# Nanobody mutations against Trichomonas vaginalis profilin

The target is profilin from Trichomonas vaginalis: MENILNEMIGKCAGAAIFSHTGIVWYTTPGFYTNTNEFRNFANVFVPNSKCVYDGISFQNQVYLTLSLSDEIYIGITNTSFAIMCKCKECIVFAYDENKITYDRLKQATVQLAQKIKENNLDSQDLGK

The starting nanobody, numbered sequentially along its chain, is: EVQLVESGGGLVQAGGSLRLSCAASGFTFSDAATYWYRQAPGKEREWVAAITIFGRRIYADSVKGRFTISRDNSKNTVYLQMNSLKPEDTAVYYCNVIRLDSSDSLRDYWGQGTQVTVSS

Predicted complex (target, then binder):
Amino acid sequence: MENILNEMIGKCAGAAIFSHTGIVWYTTPGFYTNTNEFRNFANVFVPNSKCVYDGISFQNQVYLTLSLSDEIYIGITNTSFAIMCKCKECIVFAYDENKITYDRLKQATVQLAQKIKENNLDSQDLGK
Amino acid sequence: EVQLVESGGGLVQAGGSLRLSCAASGFTFSDAATYWYRQAPGKEREWVAAITIFGRRIYADSVKGRFTISRDNSKNTVYLQMNSLKPEDTAVYYCNVIRLDSSDSLRDYWGQGTQVTVSS
Repeated sequence: MENILNEMIGKCAGAAIFSHTGIVWYTTPGFYTNTNEFRNFANVFVPNSKCVYDGISFQNQVYLTLSLSDEIYIGITNTSFAIMCKCKECIVFAYDENKITYDRLKQATVQLAQKIKENNLDSQDLGK
Repeated sequence: EVQLVESGGGLVQAGGSLRLSCAASGFTFSDAATYWYRQAPGKEREWVAAITIFGRRIYADSVKGRFTISRDNSKNTVYLQMNSLKPEDTAVYYCNVIRLDSSDSLRDYWGQGTQVTVSS
């Protein structure tokens, strides 16, 4: 299962899969963030969460919400963007520091999240 | 066609005030995240203030309490009110807009800049 993010390697600065409570399942090589940032990422989809309005800290930058739906979050800084896709038991996160990659990375992130949902690859199936 | 036009720059004495405007056509500011940046001669461009699609306002530490970003949706304009100006605020100020277009693609637009000069 360590290869579930293999599709993302080389397509973005980093990607991760983590639980709705912020527990990390997978990251791409070199992806680093602190414990509070993972918890804050998960809170985007919590009803009545203030992080949608306050922004999300990641790698010492505050990402400001550009779009939020029930299952997809888009955040931006002046130089970067982040995409999160909600699954049943986890969240797929990807970011890049070059906005020209946005369309490709959004498509890849959404497709990976759909693969997880359709193949029941959430937390009960971590090794499959 | 998207256009950003900045205005309101000029020469002002230290302690004075200016209000910068960024007027947009081709999109609505309520659908976009908007930034003000500045660049002093010989220095890197630095962000100054931001206003989100939800109207949340965020400032760099160097301008907190002196500058106010705001948005007037009826005029499709974002403002930067600059009070208690200091010589170190001298720079070209740029409006920067980030939005999703009708094709759901990310767009990043910059205005031409407006010069602010604060004399001592």

All structures and effects described here are computed, and none is measured.

## Aspartate 108 to proline

The first mutant changes aspartate 108 to proline in CDR3, and the predicted verdict is a severely impaired binder. Asp108 only grazes the target's Lys99, and the mutant has no reliable binding geometry. Such a marginal contact hardly explains the loss. Proline may instead distort the loop, since it restricts the backbone and lacks an amide hydrogen.

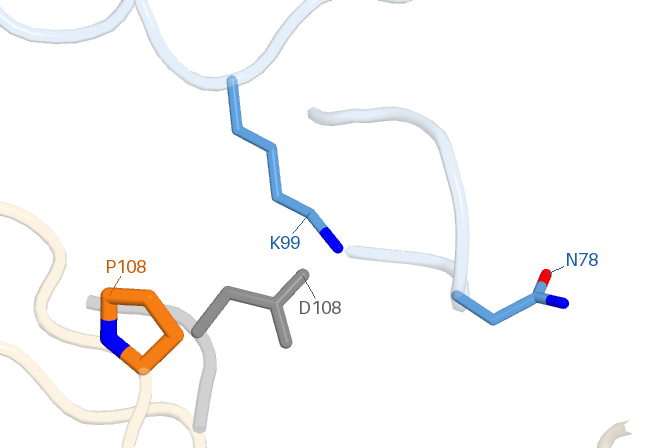
Aspartate 108 to proline near target Asn78 and Lys99, with the old side chain gray, the new one orange and target residues blue. These views use one predicted model apiece and draw its polar contacts as dashes; the text goes by what most predictions agree on, which may be fewer bonds.

## Isoleucine 98 to phenylalanine

As a variant of the incumbent (the best design so far), isoleucine 98 to phenylalanine is predicted to bind more weakly. Ile98, in CDR3, rests against the target's Ile76 and Lys99, while the mutant cannot be placed with confidence. Both side chains are hydrophobic, so the likely problem is fitting a broad, rigid ring there.

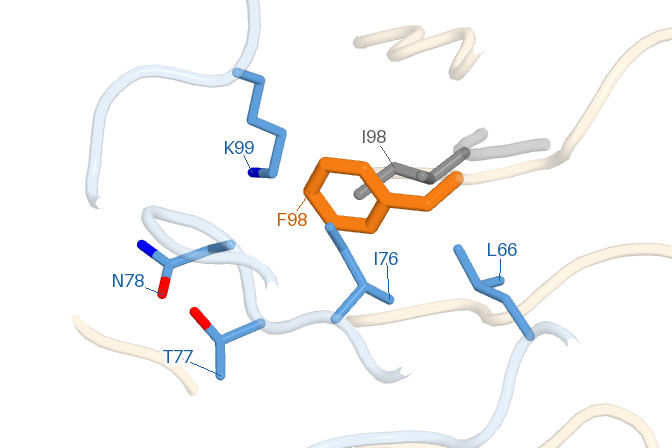
Isoleucine 98 to phenylalanine with target Leu66, Ile76, Thr77, Asn78 and Lys99.

## Aspartate 104 to tryptophan

For aspartate 104 to tryptophan, the predicted outcome is a loss of affinity. Asp104 in CDR3 forms a salt bridge with the target's Lys106. The mutant's position is uncertain, but a neutral indole cannot supply that charge pairing, which plausibly accounts for the drop.

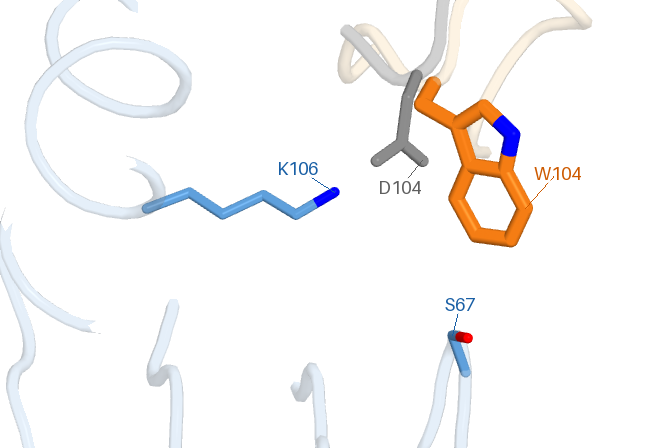
Aspartate 104 to tryptophan beside target Ser67 and Lys106.

## Leucine 100 to asparagine

Changing leucine 100 to asparagine makes predicted binding much weaker. Leu100 in CDR3 lies against the target's Leu66 and Tyr102, and no dependable pose emerges without it. Asparagine has a similar branched outline, but its amide needs hydrogen-bond partners, which this greasy patch probably cannot offer.

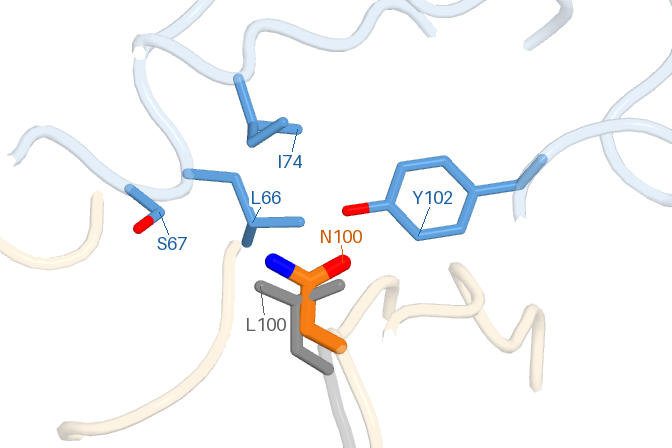
Leucine 100 to asparagine, overlaid on the earlier design's pose, with target Leu66, Ser67, Ile74 and Tyr102.

## Isoleucine 58 to arginine

Changing isoleucine 58 to arginine in CDR2 has essentially no net effect on predicted binding. Ile58 contacts the target's Leu64. Arg58 instead lies against target Val62 and hydrogen bonds to the backbone of target Asp54. The new interactions appear to just repay the lost one, and the incumbent keeps isoleucine.

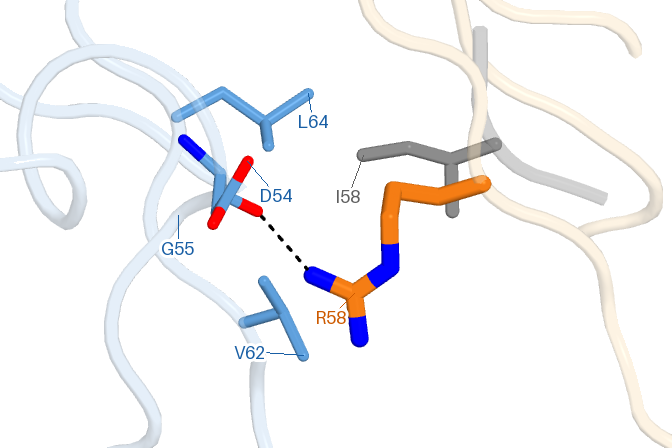
Isoleucine 58 to arginine among target Asp54, Gly55, Val62 and Leu64.

## Leucine 100 to histidine

This mutant changes leucine 100 to histidine, and the computed verdict is a greatly impaired binder. Leucine's packing against target Leu66 and Tyr102 gives way to an unresolved interface. A ring might seem a good partner for tyrosine, but imidazole is polar and flat, and likely a poor substitute for an aliphatic side chain.

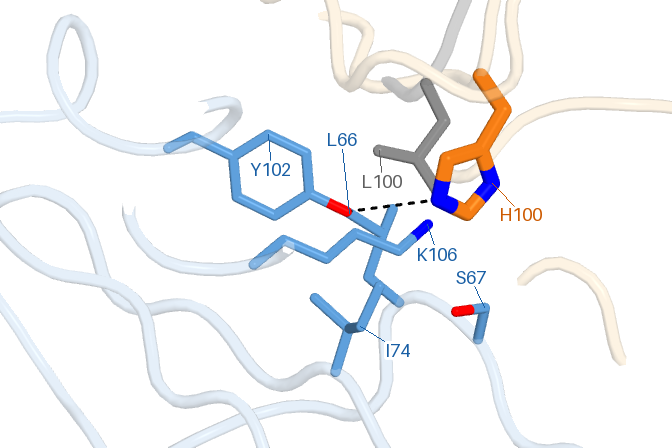
Leucine 100 to histidine with target Leu66, Ser67, Ile74, Tyr102 and Lys106.

## Leucine 106 to tyrosine

Compared with the incumbent, leucine 106 to tyrosine is expected to bind far more weakly. The binder's Leu106, in CDR3, nestles against target Lys99 and Tyr102. The mutant yields no trustworthy contacts, so I can only infer that the space suits neither a stiff ring nor its hydroxyl.

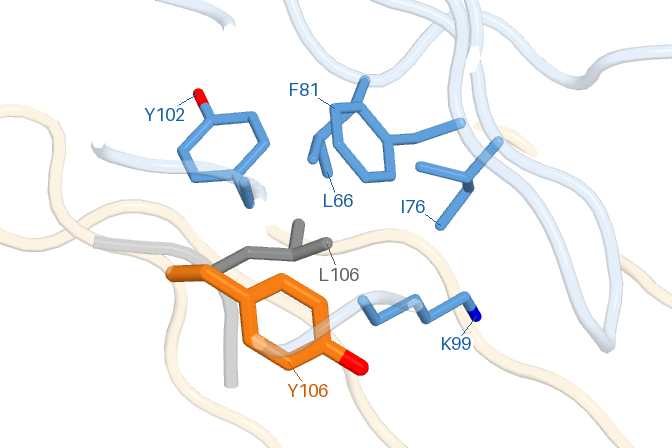
Leucine 106 to tyrosine with target Leu66, Ile76, Phe81, Lys99 and Tyr102.

## Serine 105 to tryptophan

With serine 105 to tryptophan, the prediction is reduced affinity. Ser105 in CDR3 hydrogen bonds to the target's Asp103, whereas the mutant has no well-defined placement. A small hydroxyl is a natural partner for a carboxylate, and the bulky indole probably cannot reproduce its geometry.

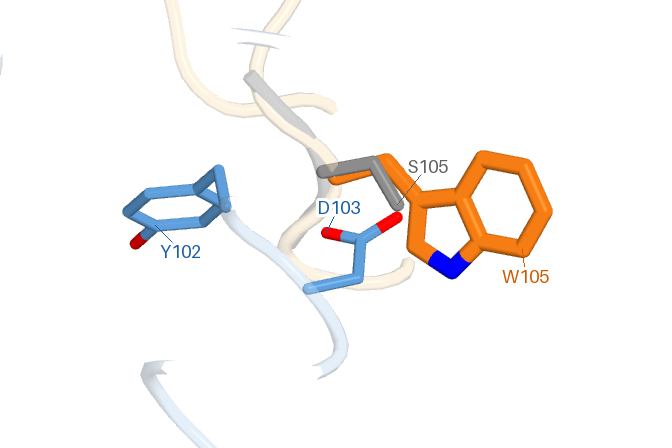
Serine 105 to tryptophan near target Tyr102 and Asp103.

## Phenylalanine 54 to tyrosine

Changing phenylalanine 54 to tyrosine leaves modelled binding about the same. Either ring at this CDR2 position sits against the target's Val52, Tyr53 and Thr65. The shared ring seems to do the work, with the hydroxyl gaining no partner, so phenylalanine stays.

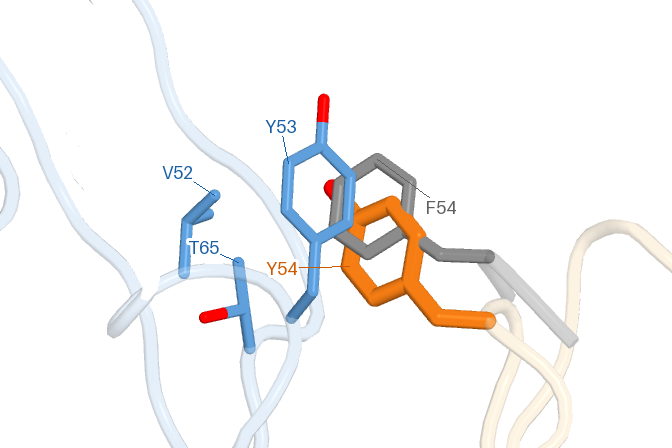
Phenylalanine 54 to tyrosine against target Val52, Tyr53 and Thr65.

## Alanine 33 to tyrosine

When the binder changes by alanine 33 to tyrosine, predicted binding suffers. Ala33 in CDR1 only just reaches the target's Leu66 and Ile76, and the tyrosine mutant finds no convincing pose. Any gap beyond alanine's methyl group is probably too small for a phenol ring.

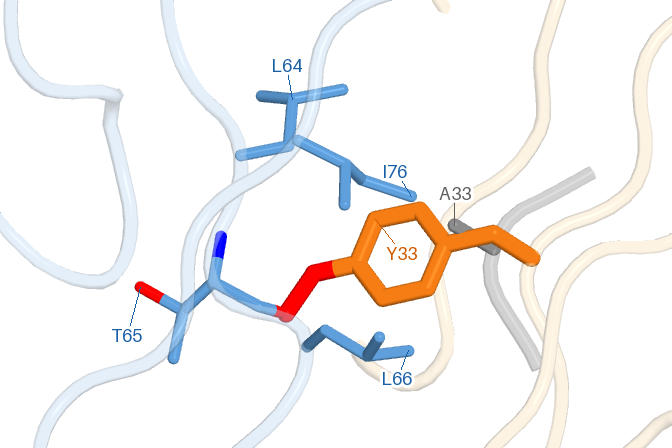
Alanine 33 to tyrosine facing target Leu64, Thr65, Leu66 and Ile76.

## Leucine 100 to arginine

Next comes leucine 100 to arginine, and the modelled verdict is an impaired binder. Whether arginine keeps leucine's contacts with target Leu66 and Tyr102 is unclear, because its pose is unreliable. The loss is smaller than with asparagine or histidine, perhaps because arginine has a hydrocarbon stem. All these replacements put polar groups on a patch that seems to prefer none.

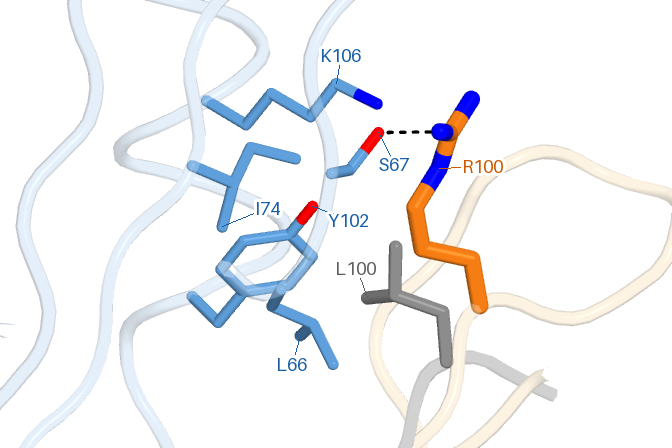
Leucine 100 to arginine with target Leu66, Ser67, Ile74, Tyr102 and Lys106.

## Alanine 33 to valine

Relative to the incumbent, alanine 33 to valine is predicted to be a much stronger binder. Where Ala33 merely brushes target Leu66 and Ile76, Val33 packs properly against Ile76. Taken with the tyrosine result, this suggests a small hydrophobic gap that alanine underfills and a large ring overfills. This mutant becomes the incumbent, and Val33 carries forward.

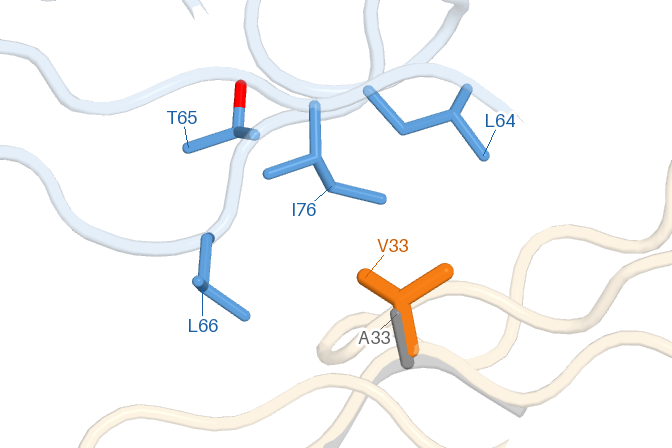
Alanine 33 to valine facing target Leu64, Thr65, Leu66 and Ile76.

## Leucine 106 to methionine

For leucine 106 to methionine, the predicted outcome is little change in affinity. Met106 keeps leucine's contacts with target Lys99 and Tyr102 and also reaches target Ile76 and Phe81. Elsewhere, binder Ile53 comes against target Thr65.

Methionine's flexibility may let it fit where tyrosine apparently does not, but the contacts don't explain why the extra packing brings no gain. The incumbent retains Leu106.

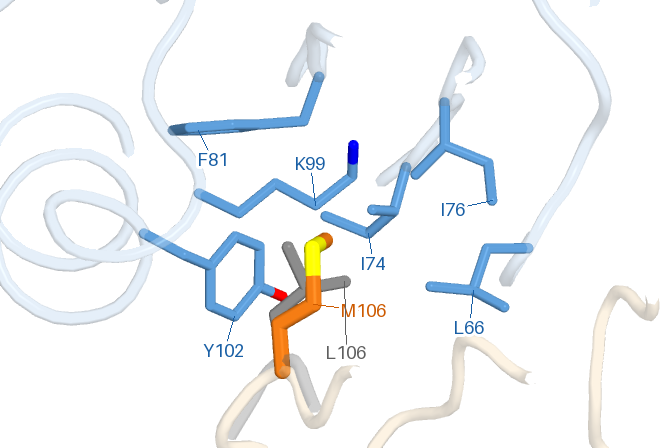
Leucine 106 to methionine with target Leu66, Ile74, Ile76, Phe81, Lys99 and Tyr102.

## Serine 105 to proline

Changing serine 105 to proline makes computed binding far weaker. The mutant lacks the hydroxyl that bonds to target Asp103, and its placement is doubtful. Tryptophan also removes that hydroxyl but costs less, so proline may additionally strain the CDR3 backbone.

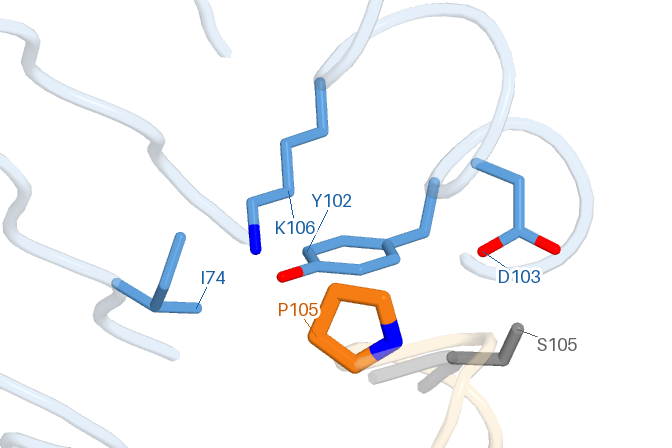
Serine 105 to proline, overlaid on the earlier design's pose, with target Ile74, Tyr102, Asp103 and Lys106.

## Threonine 52 to serine

Changing threonine 52 to serine in CDR2 enhances predicted binding. Both residues contact the target's Leu64, and the differences show up nearby. Binder Val33 now also packs against target Leu64 and Leu66, and binder Ile53 gains a backbone-to-backbone hydrogen bond with target Thr65.

Dropping threonine's methyl group plausibly lets the loops settle closer to the target's strand. Ser52 is kept, though its benefit is only shown with Val33 present.

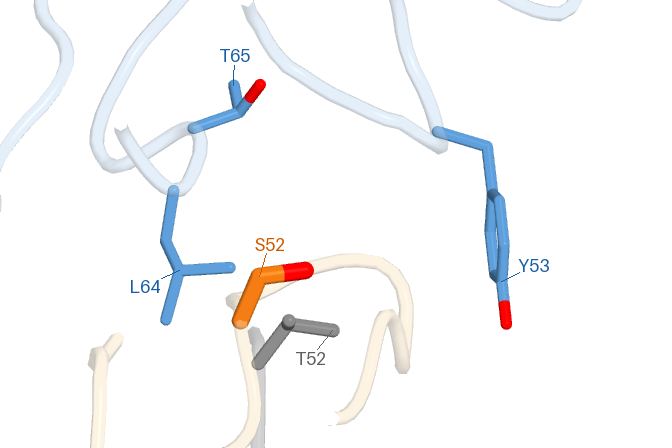
Threonine 52 to serine near target Tyr53, Leu64 and Thr65.

## The final design

The best design overall combines alanine 33 to valine with threonine 52 to serine. It has a confidently modelled interface and is predicted to bind far better than the starting nanobody.

Its sequence is: EVQLVESGGGLVQAGGSLRLSCAASGFTFSDAVTYWYRQAPGKEREWVAAISIFGRRIYADSVKGRFTISRDNSKNTVYLQMNSLKPEDTAVYYCNVIRLDSSDSLRDYWGQGTQVTVSS

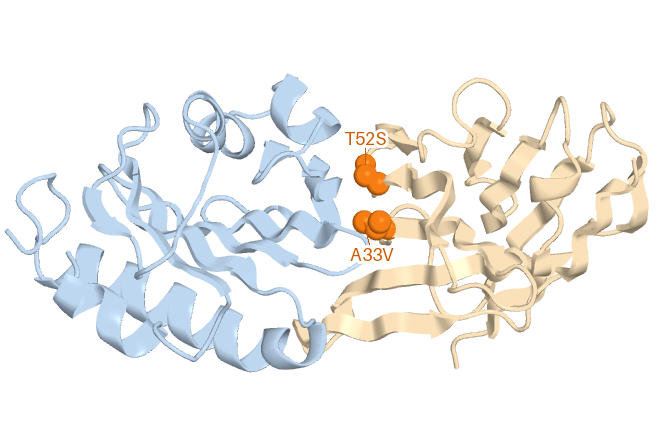
The final complex, with the target pale blue, the binder pale orange and side chains that differ from the start as orange spheres.

## What this target wants from a binder

The predictions favor closely fitted aliphatic side chains over the target's Leu64, Leu66, Ile76 and Tyr102. On the binder, that means valine at 33, isoleucine at 98, leucine at 100, and leucine or methionine at 106.

In CDR2, they favor a small serine at 52, with Ile53 lying along target Thr65 and Leu66. Phenylalanine and tyrosine serve equally at 54, as do isoleucine and arginine at 58.

Polar contacts complete the modelled interface. Binder Asp104 pairs with target Lys106, and binder Ser105 bonds to target Asp103, and both appear worth keeping. Binder Arg56 forms a salt bridge with target Asp54, and binder Tyr35 bonds to the backbone of target Thr77 and Asn78, although neither is tested by mutation.

The predictions argue against large aromatic rings at binder positions 33, 98, 104, 105 and 106, polar or charged residues at 100, and proline at 105 or 108. They favor small adjustments in size that tighten the hydrophobic fit while preserving the polar pairings around it.